Designing a minibinder against ApaG

The target is protein ApaG from seed plants (Spermatophyta), possibly a single domain of it: MDAASYRDELNNIAPHSLLKCCSDATTLGIRVQVRSVYIEGRSQPSKGLYFFAYRIRITNNSDHPVQLLRRHWIITDANGRTENVWGIGVVGEQPLILPGNSFEYSSACPLNTPNGRMEGDYEMIHFERVGSRSFNVAIAPFSLSLLGDDEGCVI

The starting minibinder is: MKRIRIEEKVLKFEVKTKKGTKKLIVQILRLFGLKLYFIVQPLGSPPDIATLENFPEVLREEGISEEDVERVEKELIEYLKENYPEYLN

Predicted starting complex, target first:
């Protein structure tokens, strides 16, 4: 591979950085940490099935109880195809997260490519707060990768 | 103007396992096309993935009793008949 071809590939994958298999972002005192991992034993690369699991920890560092109402995922495969997925709650729950507490859960994403990315948001409310409206909490982008990222992210 | 959005559905079951009775979560996921995947997860366990064809086998691998494997599959099929009939052909 010549140097010009290599540089074109780097510029095409990520404009300014390589995306990790984890993410960590805080919105209005609500911290969302994510870590993904490739699950070889459930994947079938010869048939184009790549199974990724991810674990999320949501920590309420604000001073008021919050309730998670809905989630929105933006899922992008290695071919640049993007799907938006909406759901009520997470894993069948709409957890109430008290100040200082966390809620953890795991889920999964099958892809037809060995790489992809996820990002999105949770819609939340301040529980039983007069005049409260829902707000969105960011899920910062993280990569789904066959190669993984074994360091830098603890959940 | 809002886009038409794809809504995931979550089914919940109570199942017997060797570790006792647990809540089973089944999430229905459409992945870039027409094929349905099911994310299968007894509460407290890592998620697993199934297709319609291997769904009961995946439940058995999670340690779910045969009685509940049969019941959950029957209920899933009934749900799909009402909500996703195009995927049953």
């Amino acid at each position: 591979m010549d140097a010009a071809s290599y540089r074109d590939e780097l510029n095409n994958i990520a404009p300014h950085s390589l995306l990790k298999c984890c993410s960590d972002a805080t919105t209005l005192g609500i911290r969302v940490q994510v870590r993904s991992v490739y699950i070889e034993g459930r994947s079938q690369p010869s048939k184009g099935l790549y199974f990724f699991a991810y674990r999320i920890r949501i920590t309420n560092n604000s001073d008021h109880p919050v309730q998670l109402l809905r989630r929105h995922w933006i899922i992008t495969d290695a071919n640049g195809r993007t799907e938006n997925v909406w759901g009520i709650g997470v894993v069948g729950e709409q957890p109430l997260i008290l100040p200082g507490n966390s809620f953890e859960y795991s889920s999964a994403c099958p892809l037809n490519t060995p790489n992809g990315r996820m990002e999105g948001d949770y819609e939340m409310i301040h529980f039983e707060r007069v005049g409260s409206r829902s707000f969105n909490v960011a899920i910062a982008p993280f990569s789904l990768s066959l190669l993984g990222d074994d360091e830098g992210c603890v959940i | 103007m809002k886009r038409i959005r794809i809504e995931e559905k979550v089914l919940k079951f109570e199942v017997k396992t060797k570790k006792g009775t647990k809540k089973l979560i089944v999430q229905i996921l459409r992945l870039f096309g027409l094929k349905l995947y099911f994310i299968v997860q007894p509460l407290g366990s890592p998620p697993d993935i199934a297709t319609l064809e291997n769904f009961p086998e995946v439940l058995r691998e999670e340690g779910i009793s045969e009685e509940d494997v049969e019941r959950v599959e029957k209920e899933l099929i009934e749900y799909l008949k009402e909500n996703y009939p195009e995927y049953l052909n």

All structures and outcomes here come from computational prediction rather than measurement, and real binding may differ.

Mutant 1. Binder Q27, on the second strand, hydrogen-bonds to target S107. What does Q27D do to the starting design?

Result: It underperforms in silico, so the starting design remains the running best. D27 trades the S107 bond for a salt bridge with target R71. Meanwhile, binder Q41 loses its hydrogen bond to the backbone of target S106, and binder P47 leaves target A108. The new charge pair apparently cannot repay these losses.

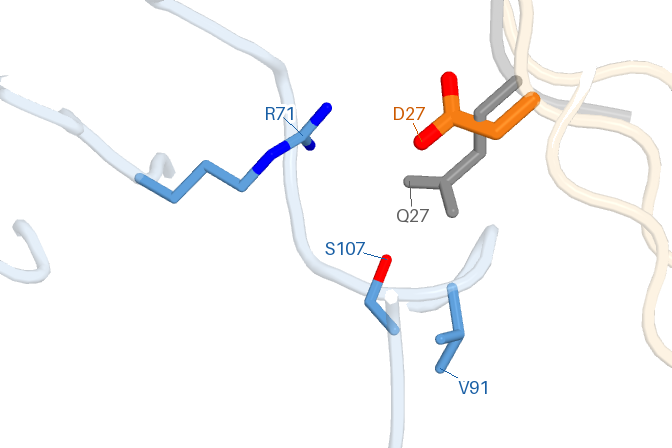
Q27D with target R71, V91 and S107; in the close-ups, the old side chain is gray, the new one orange and the target's residues blue. Each close-up shows one of several predicted models, with close polar atoms joined by dashes; the text counts only contacts that most of the models share.

Mutant 2. Binder I6, in a loop, makes a backbone-to-backbone hydrogen bond with target W86. How does I6N compare?

Result: The mutant scores above the starting design and becomes the running best. N6 keeps the W86 bond and adds one to target E83, while binder L31 gains contact with target E83 and binder F32 with target L111. An amide can donate a hydrogen bond where isoleucine's side chain cannot, which probably explains the gain.

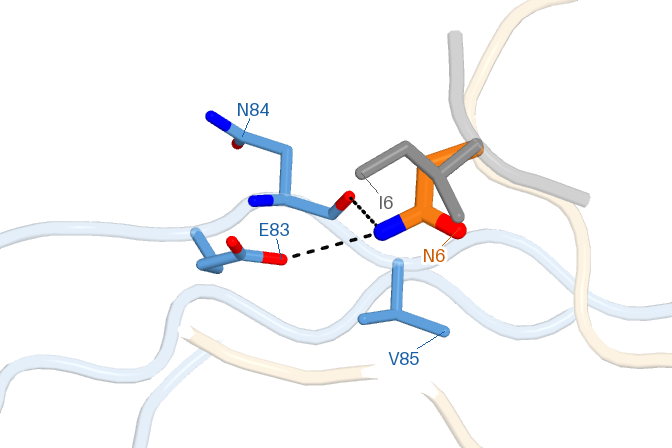
I6N with target E83, N84 and V85, the old binder laid onto the new pose.

Mutant 3. Binder F32, in a loop, lies against target I75, T76, D77, R81, T82, E83 and L111, and its backbone hydrogen-bonds to R81 and E83. What follows from F32P?

Result: It scores far below the running best and is discarded. P32 merely touches target E83. Proline has neither a broad aromatic face nor a backbone NH, so lost packing and lost hydrogen bonds probably both contribute.

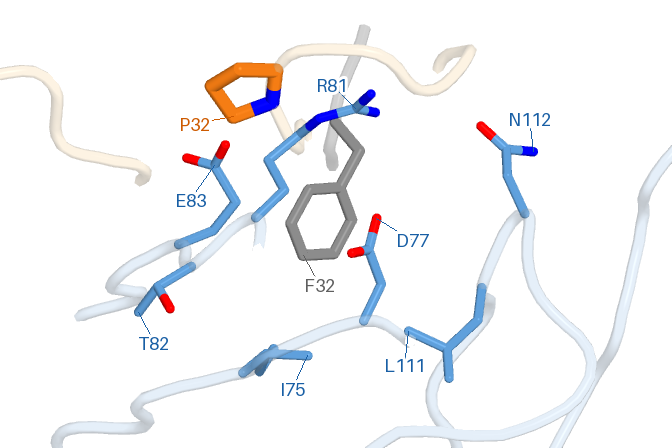
F32P with target I75, D77, R81, T82, E83, L111 and N112.

Mutant 4. In the same loop, binder L31 rests on target I75, E83 and P110. How does L31E fare?

Result: L31E underperforms in silico and is dropped. E31 retains only the P110 contact, and neighboring F32 comes away from target I75, D77 and R81, although binder V10 picks up target G92. A carboxylate is likely ill suited to a partly nonpolar site beside the acidic E83.

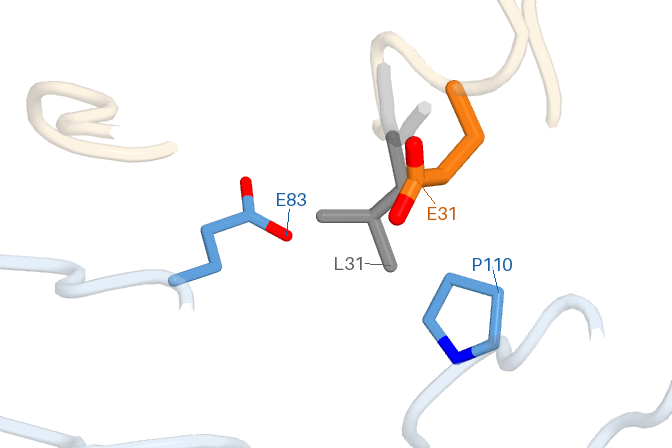
L31E with target E83 and P110, the old binder laid onto the new pose.

Mutant 5. Binder I49, on the fourth strand, sits against target F51 and P110. What is the effect of I49E?

Result: The mutant falls far below the running best and is not kept. E49 still touches F51 but loses P110, and binder L31 loses target E83. Fresh contacts from binder P46 to target Y6 and R7 do not compensate. Placing a charge against these nonpolar rings is the likely cost.

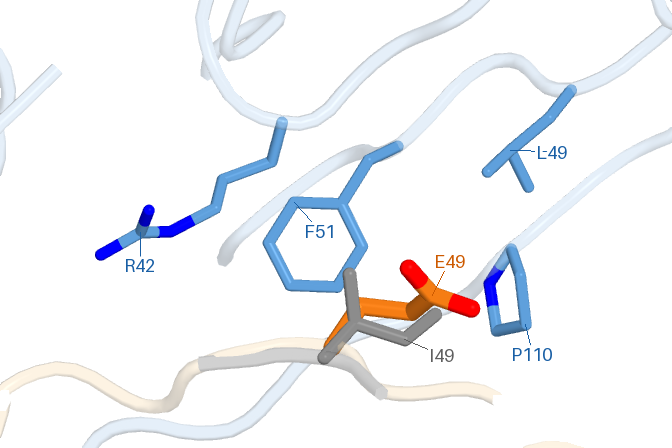
I49E with target R42, L49, F51 and P110.

Mutant 6. Binder L31 still contacts target I75, E83 and P110. What happens with L31F?

Result: It underperforms by a wide margin in silico, and leucine stays. F31 keeps I75 and P110 but exchanges E83 for target V85, which binder N6 and E8 now also touch. The contacts alone do not explain so large a drop. Together with L31E, it suggests that shape matters here as well as nonpolar character.

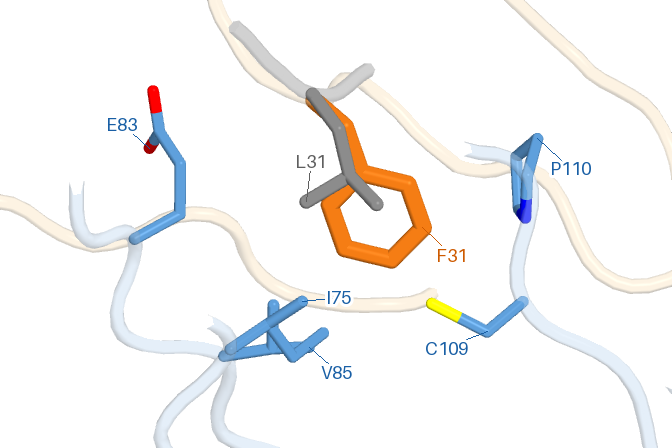
L31F with target I75, E83, V85, C109 and P110.

Mutant 7. Binder P47, in a loop, lies along target S106, S107 and A108. Where does P47F rank?

Result: It scores about level with the running best and is not adopted. F47 keeps those contacts and reaches target I39, and binder E8 gains target V85. However, binder Q41 loses its bond to target S106 and binder F32 loses target T82. Gains and losses may simply cancel.

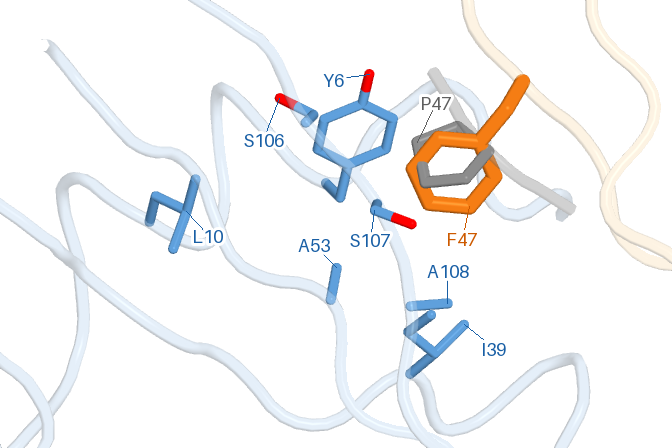
P47F with target Y6, L10, I39, A53, S106, S107 and A108.

Mutant 8. In the running best, binder Q27 only grazes target S107. What does Q27R bring?

Result: The mutant scores below the running best, so glutamine remains. R27 hydrogen-bonds to S107 but brings its positive charge near target R71, and binder F32 loses target L111. Repulsion may contribute, but since aspartate also did worse, neutral glutamine seems to fit better than either charge.

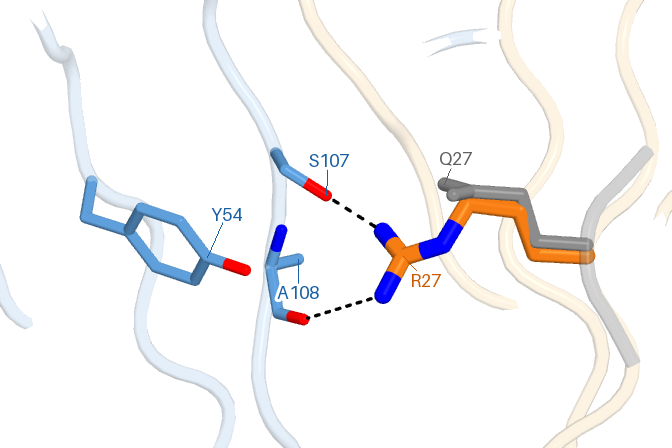
Q27R with target Y54, S107 and A108.

Mutant 9. Binder L34, in a loop, has no consistent contact with the target. How does L34E perform?

Result: L34E outperforms the running best in silico and is carried forward alongside I6N. E34 forms a salt bridge with target R81, although binder F32 loses target I75 and L111. Replacing an unengaged nonpolar side chain with a complementary charge plausibly accounts for the improvement.

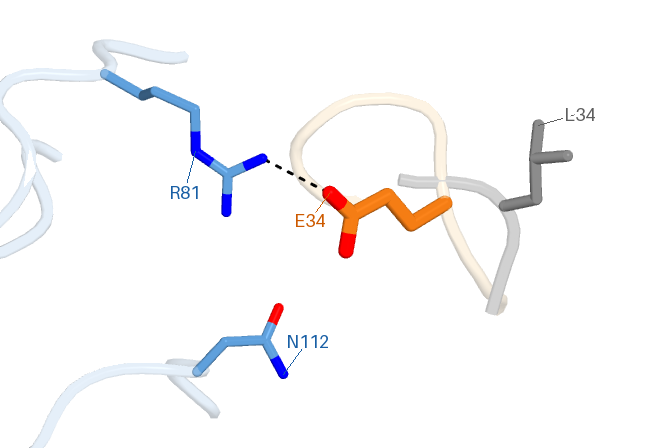
L34E with target R81 and N112.

Mutant 10. Binder I25, on the second strand, just brushes target V91. What comes of I25V?

Result: The score is essentially unchanged, and isoleucine is retained. V25 brushes V91 just as lightly, while binder F32 regains target I75. The methyl group removed here seems to contribute little.

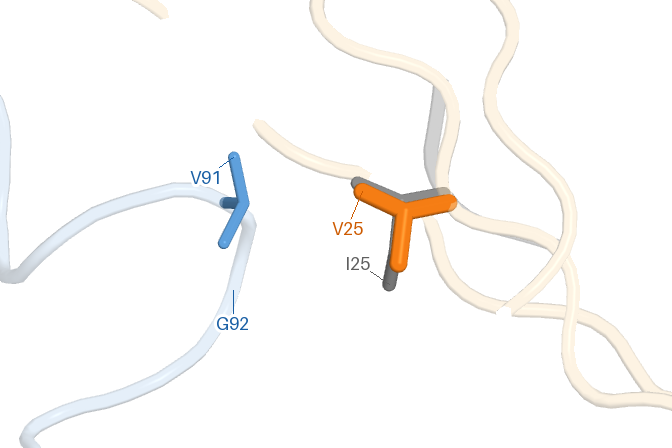
I25V with target V91 and G92.

Mutant 11. Binder N6 hydrogen-bonds to target E83 and pairs its backbone with that of target W86. How does N6Y compare?

Result: It underperforms in silico, so asparagine stays. Y6 of the binder leans on target V85 but makes neither bond. The bulky ring may disturb the backbone pairing that both isoleucine and asparagine allowed.

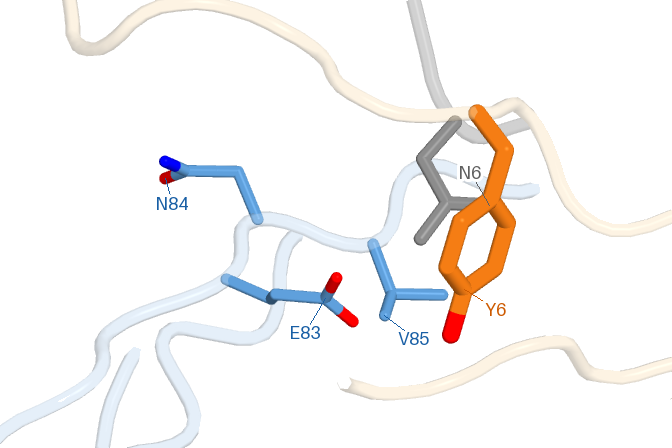
N6Y with target E83, N84 and V85.

Mutant 12. Binder E62, on the first helix, forms a salt bridge with target R7. What is the outcome of E62R?

Result: The mutant roughly ties with the running best and is set aside. R62 finds no lasting partner on the target. The lost bridge evidently matters little, perhaps because exposed charge pairs compete with water.

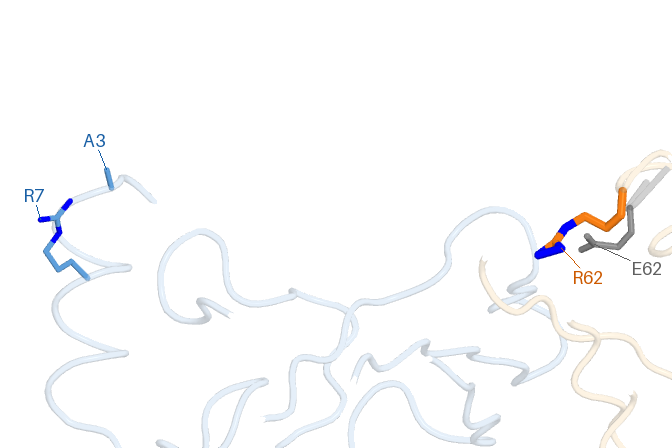
E62R with target A3 and R7.

Mutant 13. Binder P47 covers target S106, S107 and A108, and its backbone now hydrogen-bonds to target Y6. How does P47L fare?

Result: P47L scores below the running best and is rejected. L47 keeps S106 and S107 but loses A108 and the Y6 bond, and binder Q41 again loses target S106. Phenylalanine also cost that Q41 bond but held A108 and added target I39, which may be why it broke even and leucine does not.

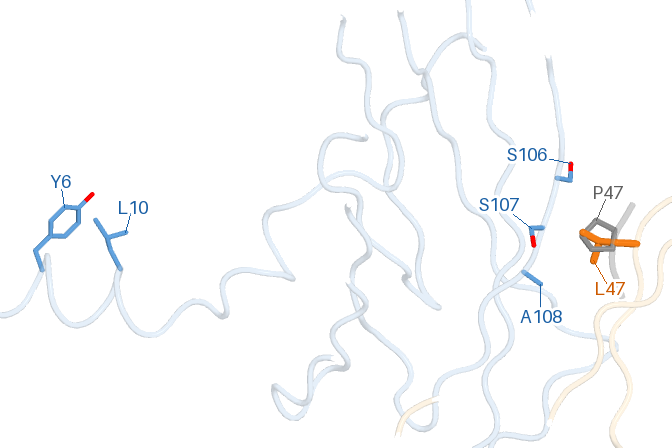
P47L with target Y6, L10, S106, S107 and A108.

Mutant 14. Binder K2, in the N-terminal loop, makes no regular contact with the target. What does K2E do?

Result: It performs about the same in silico, and lysine is kept. E2 is equally unengaged, so the charge at this position appears unimportant.

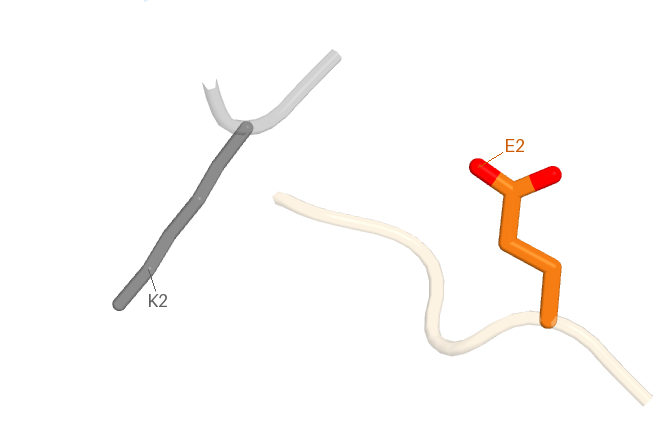
K2E, the old binder laid onto the new pose, with no target residue near enough to draw.

Mutant 15. Binder I4, in the same loop, also lacks a consistent target contact. What is the effect of I4E?

Result: The mutant scores above the running best and replaces it. E4 has no steady partner either, so the contacts do not explain the gain. A polar side chain may simply suit an exposed position better.

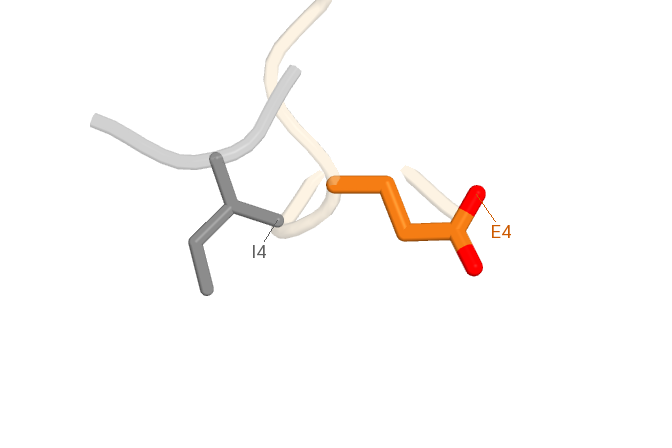
I4E, the old binder laid onto the new pose, with no target residue near enough to draw.

The best design overall is I4E + I6N + L34E, which scores far above the start and has a confidently predicted interface: MKRERNEEKVLKFEVKTKKGTKKLIVQILRLFGEKLYFIVQPLGSPPDIATLENFPEVLREEGISEEDVERVEKELIEYLKENYPEYLN

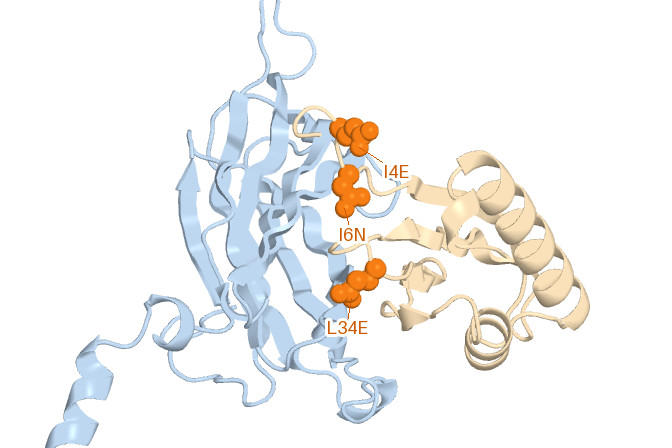
The final complex, with the target pale blue, the binder pale orange and side chains that differ from the start as orange spheres.

The predictions favor a binder that covers the target's strands with well-fitted nonpolar side chains. Binder F32 spreads its ring over target D77, R81, T82 and E83, with a backbone bond to E83. Binder L31 supplies a medium aliphatic side chain for target I75 and P110, and binder I49 a nonpolar one for target F51 and P110. Binder L29 and Y37 also converge on target P110, though neither was varied.

Around this core, the predictions favor backbone pairing of binder positions 6 and 8 with target W86, and asparagine at 6 to reach target E83. Glutamine does best of the residues tried at 27, while proline or phenylalanine at 47 covers target S106 to A108. Glutamate is preferred to the original nonpolar residues at 4 and 34, although the bridge from binder E34 to target R81 is not a steady feature of the final model. Salt bridges from binder E8 to target R71, and from binder D48 and E61 to target R42, are present at both start and finish but untested.

The changes to avoid, by these predictions, are above all proline at binder position 32, phenylalanine at 31 and glutamate at 49, followed by glutamate at 31, tyrosine at 6, leucine at 47 and either charge at 27.